Researcher: The target is a BON domain-containing protein from Paraburkholderia sprentiae: MSGGAGAAADVEQRAQILPTEPSTRAHKHLAANKADRKLDSSVNKALARADGLDAQNIHVQAKNGEVTLHGSVPEQSQINRATDVASGVKGVTSVKNALKSEPAGN

The starting antibody Fv is: VH: QVQLVQSGAEVKKPGSSVKVSCKASGGSFSGGQLGWVRQAPGQGLEWMGVIYMALGDTDYPQRFQGRVTITADESTATAYMELRSLRSDDTAVYYCARVIVSDTGINALLYWGQGTLVTVSS VL: DIQMTQSPSSLSASVGDRVTITCRASDMISDNLNWYQHKPGEAPKLLIYSASNLHTGVPSRFSGSGSGTDFTLTINNLQPEDFATYYCQQSYSDLFSFGGGTKVEIK

Structure prediction before any mutation:
Amino acid sequence: MSGGAGAAADVEQRAQILPTEPSTRAHKHLAANKADRKLDSSVNKALARADGLDAQNIHVQAKNGEVTLHGSVPEQSQINRATDVASGVKGVTSVKNALKSEPAGN
Amino acid sequence: QVQLVQSGAEVKKPGSSVKVSCKASGGSFSGGQLGWVRQAPGQGLEWMGVIYMALGDTDYPQRFQGRVTITADESTATAYMELRSLRSDDTAVYYCARVIVSDTGINALLYWGQGTLVTVSS
Amino acid sequence: DIQMTQSPSSLSASVGDRVTITCRASDMISDNLNWYQHKPGEAPKLLIYSASNLHTGVPSRFSGSGSGTDFTLTINNLQPEDFATYYCQQSYSDLFSFGGGTKVEIK
Repeated sequence: MSGGAGAAADVEQRAQILPTEPSTRAHKHLAANKADRKLDSSVNKALARADGLDAQNIHVQAKNGEVTLHGSVPEQSQINRATDVASGVKGVTSVKNALKSEPAGN
Repeated sequence: QVQLVQSGAEVKKPGSSVKVSCKASGGSFSGGQLGWVRQAPGQGLEWMGVIYMALGDTDYPQRFQGRVTITADESTATAYMELRSLRSDDTAVYYCARVIVSDTGINALLYWGQGTLVTVSS
Repeated sequence: DIQMTQSPSSLSASVGDRVTITCRASDMISDNLNWYQHKPGEAPKLLIYSASNLHTGVPSRFSGSGSGTDFTLTINNLQPEDFATYYCQQSYSDLFSFGGGTKVEIK
């Protein structure tokens, strides 16, 4: 009775990230990803429009309200500015700043 | 260090509105979040809402929805809280406070204004 | 909305005492709980953030503990300047809320 079924069930579970309640978990997973993409977009918008901040080389990672800023800014003072701007976006619950200062050039 | 300086005390009649200002001084008023808290005589602290200053979003508790408006003017480094349709139980000290968010996920009210007494009486 | 229930509403204590104030959230808030000290005629002051972290300049006789729904503020070796009203506040929700306060009075 159980031959082959184990291999097929194993492949099915590995091919899907869904739990024992696939539709409910898949729906929640999509909502979380949608919220993360919206937050990422909002933070990028805020950084792009902020005075005193060159956001060209800033990369934003948003997950469950946690925002990480990667990349670089041309001046050290802009590192703190980027954190302040990101913290002023609705939905942000923490800001991890991983930016470096790199003078503008090539 | 940023200081928050609020407008002076006001006496208002029921049915009117009040607009309290909160000016950042000694520093920059940019980014971040700014909230409003009140305390009626003999009562505890009550959250009134917040403005997320980067894009201008706001959140208000249900009990203030429709009566409160929080705004910010970055060019003057000033936030405002307007409370409409005042009642005698709106008599309170009103505080603005800066919300601090850190890399450990803290949303705490670190910098507070001095408070503005609003008295609502006929 | 997340309700914060603080107890006791008041207490009497002597200088040198250890006092304990509790705060209970109506929903799970992890460690998103702050404590404030409030004296008449002054703005509130932040004491503890994220349940247990002492804000800069706050004396080490203050401590916070708890996670989830149950939280405690402890003041060891109570000093004259500690007679005040204390508030917990949750920051888990976009809509903050405060406990009802605990007035600490001299015995």

Modeller: Every structure and binding outcome here comes from prediction, not measurement.

Researcher: With each chain numbered sequentially, H: and L: marking heavy and light, and target residues unprefixed, does H:A54S bind less or more avidly than the start?

Modeller: More avidly, by prediction, so it becomes the running best. In CDR-H2, H:Ala54 packs against Gly88 and shares a backbone hydrogen bond with it. Serine keeps both, and also packs against Val85 and bonds to its backbone. A small hydroxyl seems well suited to this helix end.

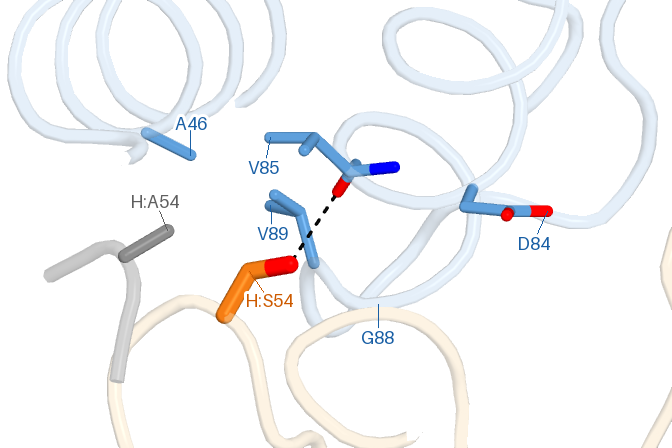
H:A54S near Val85 and Gly88, with the old side chain gray, the new one orange and target residues blue. The close-ups each come from a single predicted structure, whose polar contacts are dashed; some don't hold up in repeat predictions, and the text doesn't count them.

Researcher: Would H:N107W, in CDR-H3, strengthen the grip?

Modeller: No, the predicted grip weakens, so asparagine stays. H:Asn107 only grazes Thr93, whereas tryptophan packs against Val92 and Thr93 and bonds to the Thr93 backbone. But the pose shifts: H:Ser54 gains a backbone bond to Arg49, while H:Asp103 loses one with Val95. The displacement may cost more than the ring adds.

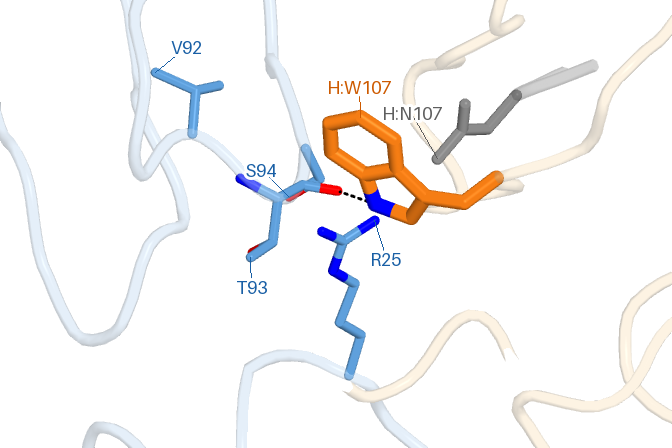
H:N107W near Val92 and Thr93.

Researcher: Were the binder to carry H:Y52L, in CDR-H2, how would it fare?

Modeller: Likely far worse than the running best, so it is dropped. H:Tyr52 rests against the loop residues Val89 and Lys90; with leucine, no reliable pose emerges. A branched side chain probably cannot replace the broad, flat ring.

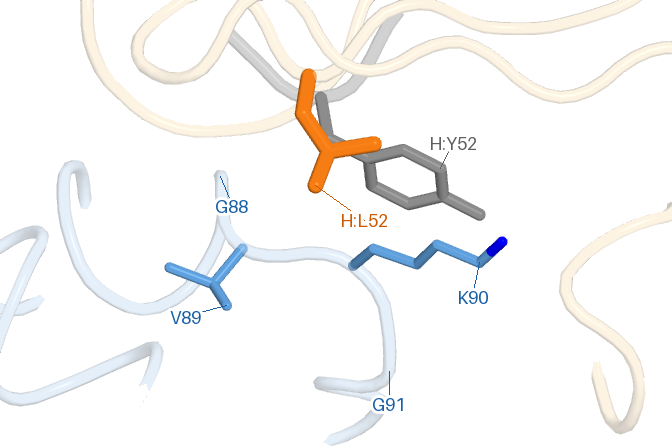
H:Y52L overlaid on the earlier pose, near Val89 and Lys90.

Researcher: Does L:D31G, in CDR-L1, bind less or more avidly?

Modeller: About equally avidly in the model, and it is not kept. Neither aspartate nor glycine makes lasting contact with the target, which may be why removing the charge matters little.

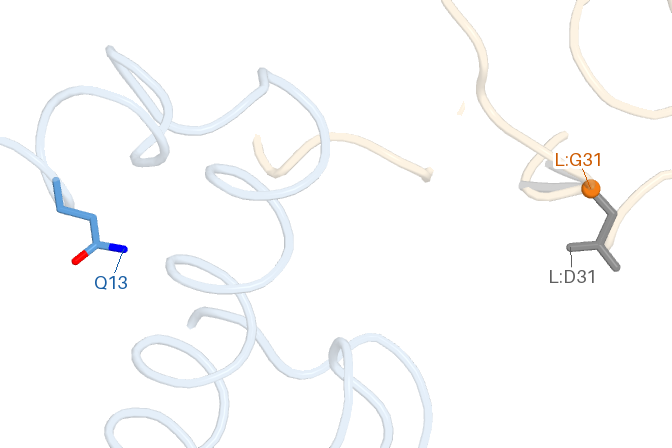
L:D31G, shown with Gln13.

Researcher: Would H:M53F, in CDR-H2, tighten the hold?

Modeller: Yes, predicted binding strengthens, making this the running best. H:Met53 has a backbone hydrogen bond with Gly88, which phenylalanine merely brushes. Elsewhere, H:Arg98 in CDR-H3 gains a salt bridge with Asp84. The benefit may be indirect, with the ring resettling the binder's loops.

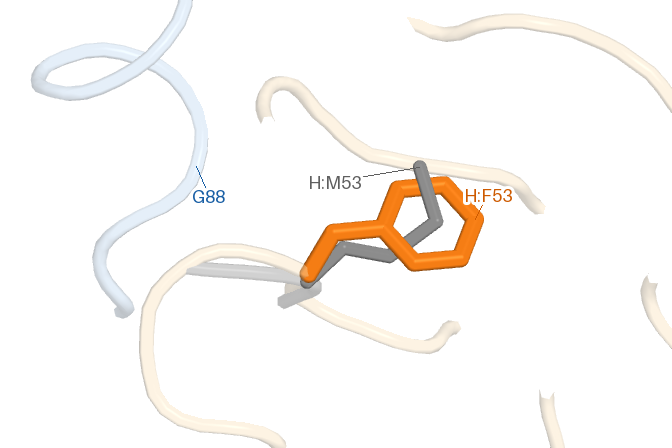
H:M53F beside Gly88.

Researcher: How would H:G31K+H:Y52S+H:S54G+H:V101T fare in the next round?

Modeller: Likely far worse, and the set is discarded. No dependable pose remains. The substitutions remove the ring at H:52 and the hydroxyl at H:54, put a long cation near Arg81 in CDR-H1, and add polarity where H:Val101 of CDR-H3 meets Ser87 and Ser94. Any of these could contribute.

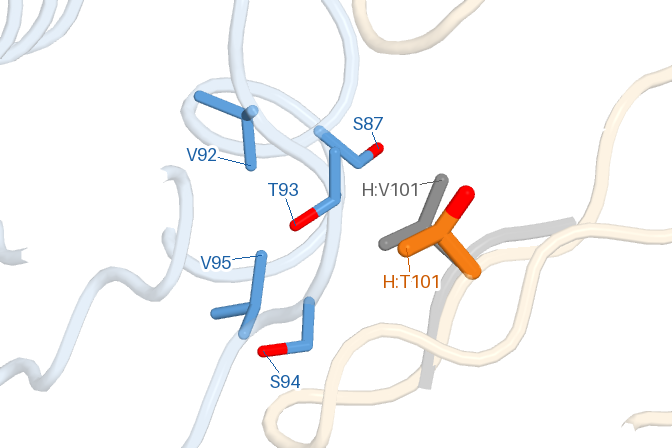
H:V101T overlaid on the earlier pose, near Ser87 and Ser94.

Researcher: Is H:D103S, in CDR-H3, a less or more avid binder?

Modeller: It is predicted to be about equally avid, so the running best stands. H:Asp103 lightly touches the strand from Ser94 to Lys96, and serine makes a backbone hydrogen bond with Val95. That bond brings no evident gain, and the negative charge appears dispensable.

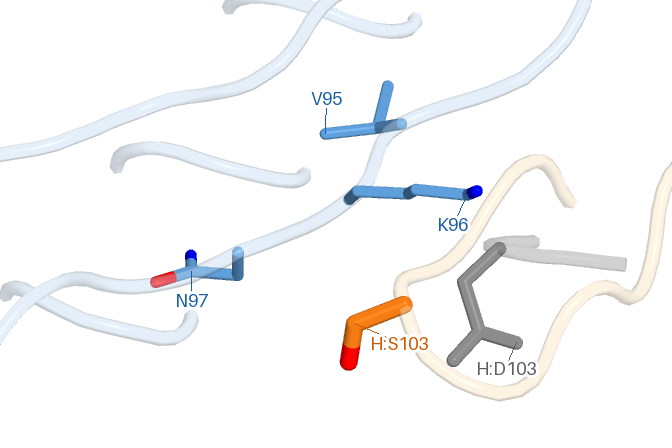
H:D103S beside Val95, Lys96 and Asn97.

Researcher: Would H:V101Y strengthen binding?

Modeller: No, the modelled grip weakens sharply, so valine stays. H:Val101 packs against both Ser87 on the helix and Ser94 on the strand, while tyrosine keeps only Ser87. The space between them probably suits a compact side chain.

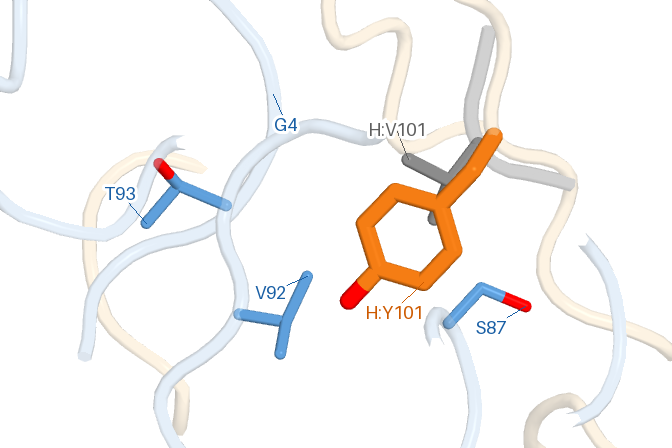
H:V101Y near Ser87, with the old binder overlaid on the new pose.

Researcher: If the binder carried H:S30P, in CDR-H1, how would it compare?

Modeller: Likely worse, so it is set aside. H:Ser30 hydrogen-bonds to Arg81. Proline, which has no hydroxyl and restricts the backbone, makes no stable contact, and losing that bond plausibly explains the decline.

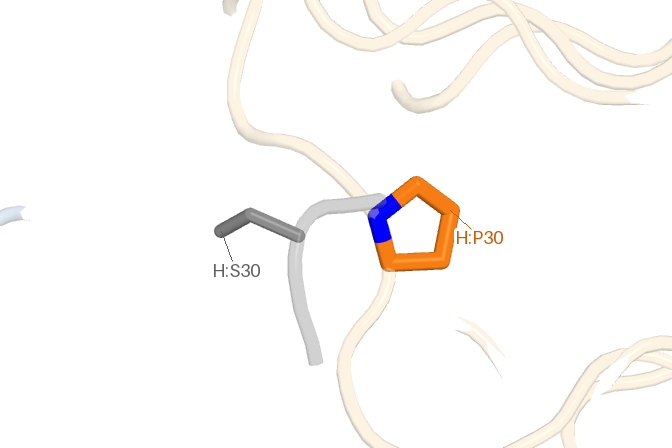
H:S30P, with the old binder overlaid on the new pose and no target residue close enough to draw.

Researcher: Does H:Y52F+H:F53Y+H:L55Y+H:S102P bind less or more avidly?

Modeller: Much less avidly, the prediction says, and none is kept. H:Leu55 in CDR-H2 lies along Ser42, Lys45, Ala46 and Arg49; tyrosine instead bonds to the Ser42 and Ala46 backbones and packs against Ala46 and Val89. H:Phe52 trades Val89 for Gly88, H:Tyr53 still brushes Gly88, and proline ends the light strand contact of H:Ser102 in CDR-H3.

The pose shifts, and packing is lost between H:Ser54 and Val85, and between H:Val101 and Ser94. The larger ring at H:55 may push the binder aside, but this round cannot isolate it.

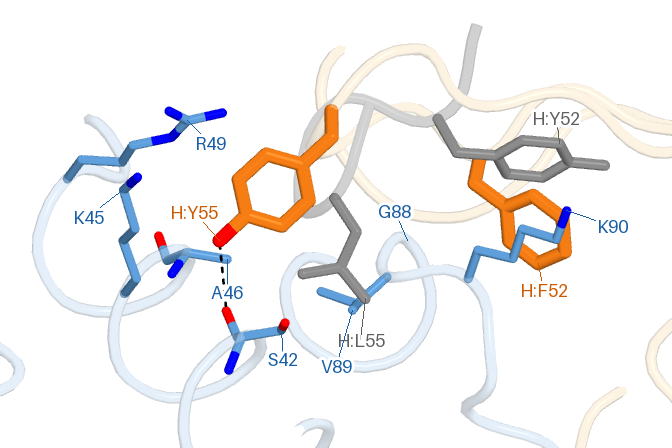
H:L55Y and H:Y52F near Ser42, Ala46, Val89 and Lys90.

Researcher: Would H:F29L+H:S102D+H:D103S+L:D94T improve the grip?

Modeller: Yes, binding is expected to strengthen, and all four enter the running best. In CDR-L3, L:Asp94 skims Lys90 and Gly91, whereas threonine packs against Gly91. H:Ser103 bonds to the Asn97 backbone, H:Asp102 grazes Thr83 and Val95, and H:29 in CDR-H1 has no steady contact either way. H:Asp59 in CDR-H2 loses its salt bridge with Lys90.

H:D103S alone was neutral, so the gain probably involves the other substitutions, though none can be singled out.

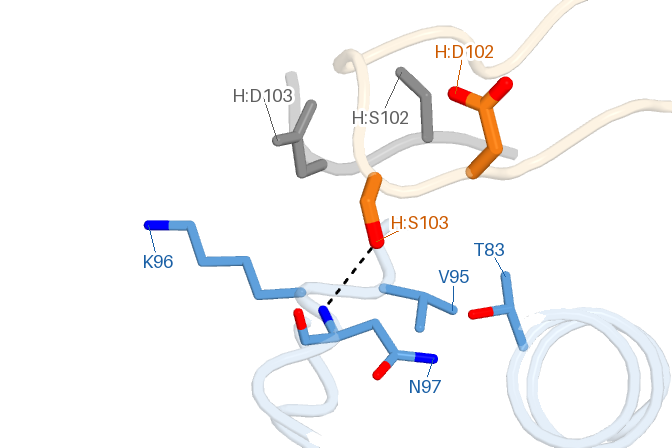
H:D103S and H:S102D near Thr83, Val95 and Asn97.

Researcher: How would the binder fare with H:Y52I?

Modeller: Likely far worse, so tyrosine remains. Its ring now covers Gly88, Val89 and Lys90, and isoleucine yields no trustworthy pose. As with leucine, hydrophobicity without a ring seems insufficient.

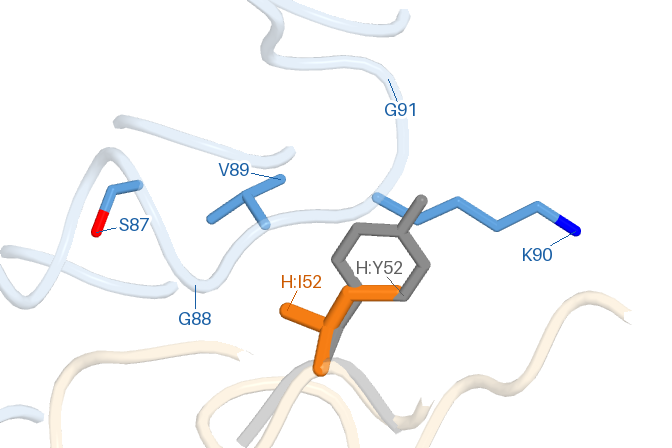
H:Y52I overlaid on the earlier pose, near Gly88, Val89 and Lys90.

Researcher: Does H:D57R+H:D102G+H:S103V+L:Y92N bind less or more avidly?

Modeller: Far less avidly by prediction, and it is not carried forward. The model finds no convincing pose. H:Asp57 in CDR-H2 lies against Lys90, which arginine might repel. But the set also alters H:Asp102 and H:Ser103 along the strand, and removes a CDR-L3 ring that brushes Thr93, so the cause is unresolved.

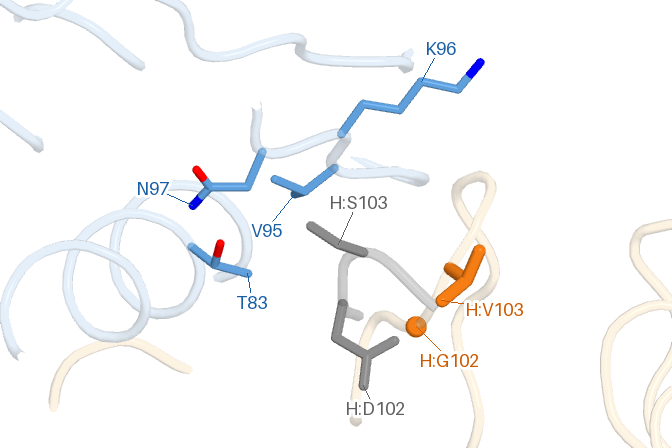
H:S103V and H:D102G overlaid on the earlier pose, near Val95 and Asn97.

Researcher: Would H:S30G+H:G31T+H:Y52F+H:R98F strengthen the hold?

Modeller: No, the computed hold weakens, leaving the running best unchanged. H:Phe52 preserves tyrosine's packing, and H:Thr31 goes beyond glycine's faint contact, bonding to the Asp84 backbone and packing against Val85. However, H:Gly30 loses the Arg81 bond and H:Phe98 the Asp84 salt bridge.

Also gone are the bonds from H:Gly32 to Asp84 and H:Ser103 to Asn97, and the packing of H:Val101 against Ser87. Together, these losses probably outweigh the gains.

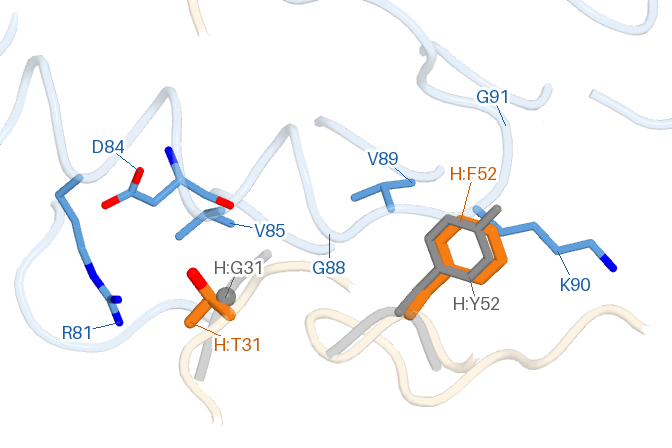
H:Y52F and H:G31T near Asp84, Val85, Val89 and Lys90.

Researcher: Were it to carry H:G32A, in CDR-H1, how would it do?

Modeller: Likely far worse, so glycine stays. H:Gly32 shares a backbone hydrogen bond with Asp84, while alanine only skims Asp84, Ser87 and Gly88. H:Ser30, H:Arg98 and H:Ser103 also lose their links to Arg81, Asp84 and Asn97. Even a methyl group may disturb this close approach to the helix.

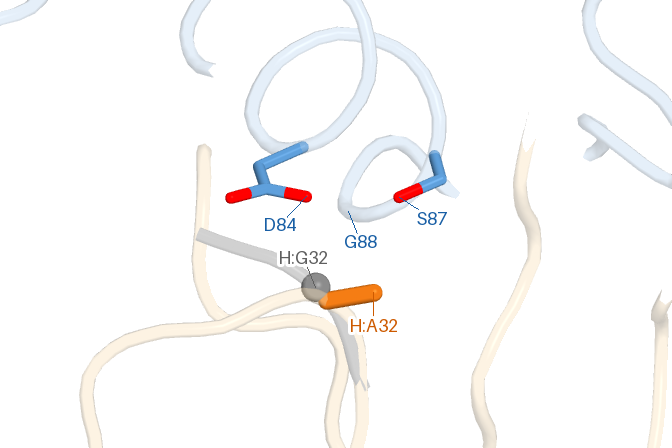
H:G32A near Asp84, Ser87 and Gly88.

Researcher: Does H:N107P make the binder less or more avid?

Modeller: Less avid in the model, and it is dropped. H:Asn107 now bonds to the Thr93 backbone, whereas proline cannot donate a hydrogen bond and only packs there. H:Val101 gains contact with Val95, but H:Ser103 loses its Asn97 bond. Like tryptophan, proline seems to unsettle how CDR-H3 meets the strand.

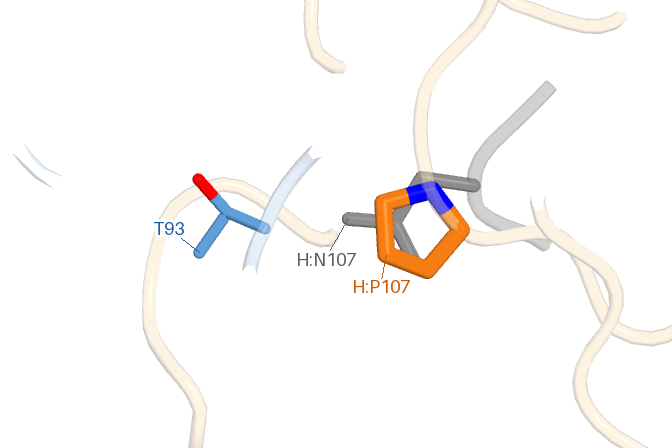
H:N107P beside Thr93.

Researcher: Would H:Y52G+H:S54R+H:D59N+H:N107S strengthen binding?

Modeller: No, predicted binding weakens greatly, and the set is discarded. No credible pose is found. The ring at H:52 disappears, a long arginine replaces the small serine by Val85, the charge of H:Asp59 beside Lys90 goes, and H:107 shortens near Thr93. Losing the ring might suffice, but the effects cannot be separated.

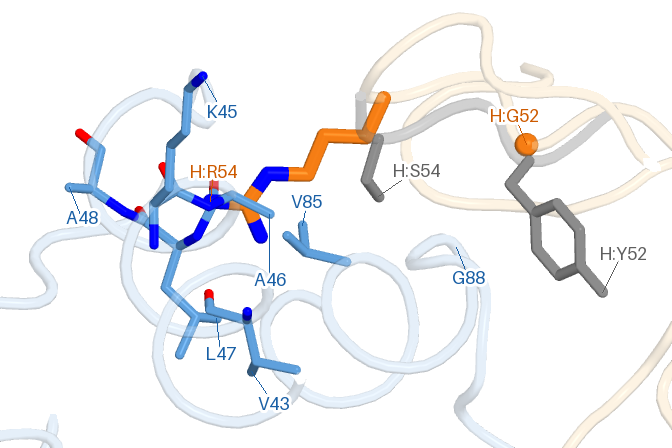
H:S54R and H:Y52G overlaid on the earlier pose, near Ala46, Val85 and Gly88.

Researcher: How would H:G32T compare with the running best?

Modeller: Likely worse, so it is not kept. Like alanine, threonine loses the Asp84 backbone bond and only grazes Asp84, Ser87 and Gly88. The H:Arg98 salt bridge goes again, while H:Phe53 gains a backbone bond with Gly88. That may partly compensate, but side-chain size alone does not explain why alanine fares worse.

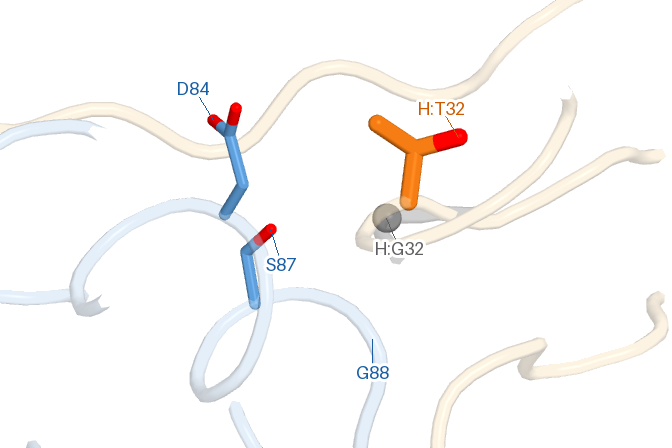
H:G32T near Asp84, Ser87 and Gly88.

Researcher: Which design is best overall?

Modeller: The one carrying H:F29L+H:M53F+H:A54S+H:S102D+H:D103S+L:D94T, predicted to bind far better than the start, with a confidently modelled interface. Its sequence is: VH: QVQLVQSGAEVKKPGSSVKVSCKASGGSLSGGQLGWVRQAPGQGLEWMGVIYFSLGDTDYPQRFQGRVTITADESTATAYMELRSLRSDDTAVYYCARVIVDSTGINALLYWGQGTLVTVSS VL: DIQMTQSPSSLSASVGDRVTITCRASDMISDNLNWYQHKPGEAPKLLIYSASNLHTGVPSRFSGSGSGTDFTLTINNLQPEDFATYYCQQSYSTLFSFGGGTKVEIK

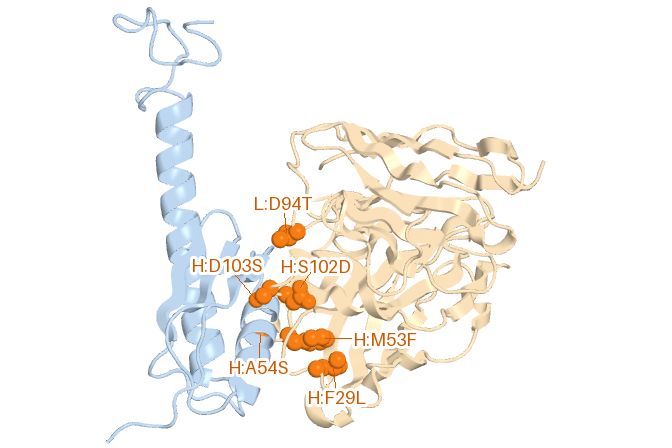
The final complex, with the target pale blue, the binder pale orange and side chains that differ from the start as orange spheres.

Researcher: What does this target want from a binder?

Modeller: Along the helix from Arg81 to Gly88, the predictions favor a close, polar fit: serine at H:30 for Arg81, glycine at H:32 and arginine at H:98 for Asp84, and serine at H:54 for Val85 and Gly88. H:Gln33 bonds to the Ser87 backbone, and phenylalanine at H:53 seems to help indirectly.

They favor an aromatic ring at H:52, preferably tyrosine, over Gly88 to Lys90, and compact valine at H:101 between Ser87 and Ser94. H:Asn107 and H:Ser103 offer polar groups to the Thr93 and Asn97 backbones. The best design also has H:Leu55 along the helix from Ser42 to Arg49, aspartates at H:57 and H:59 beside Lys90, and L:Thr94 against Gly91, though none is tested alone.

The predictions argue against losing the ring at H:52, adding a side chain at H:32, placing large rings at H:101 or H:107, and introducing proline at H:30 or H:107. They favor new contacts that leave the surrounding fit intact.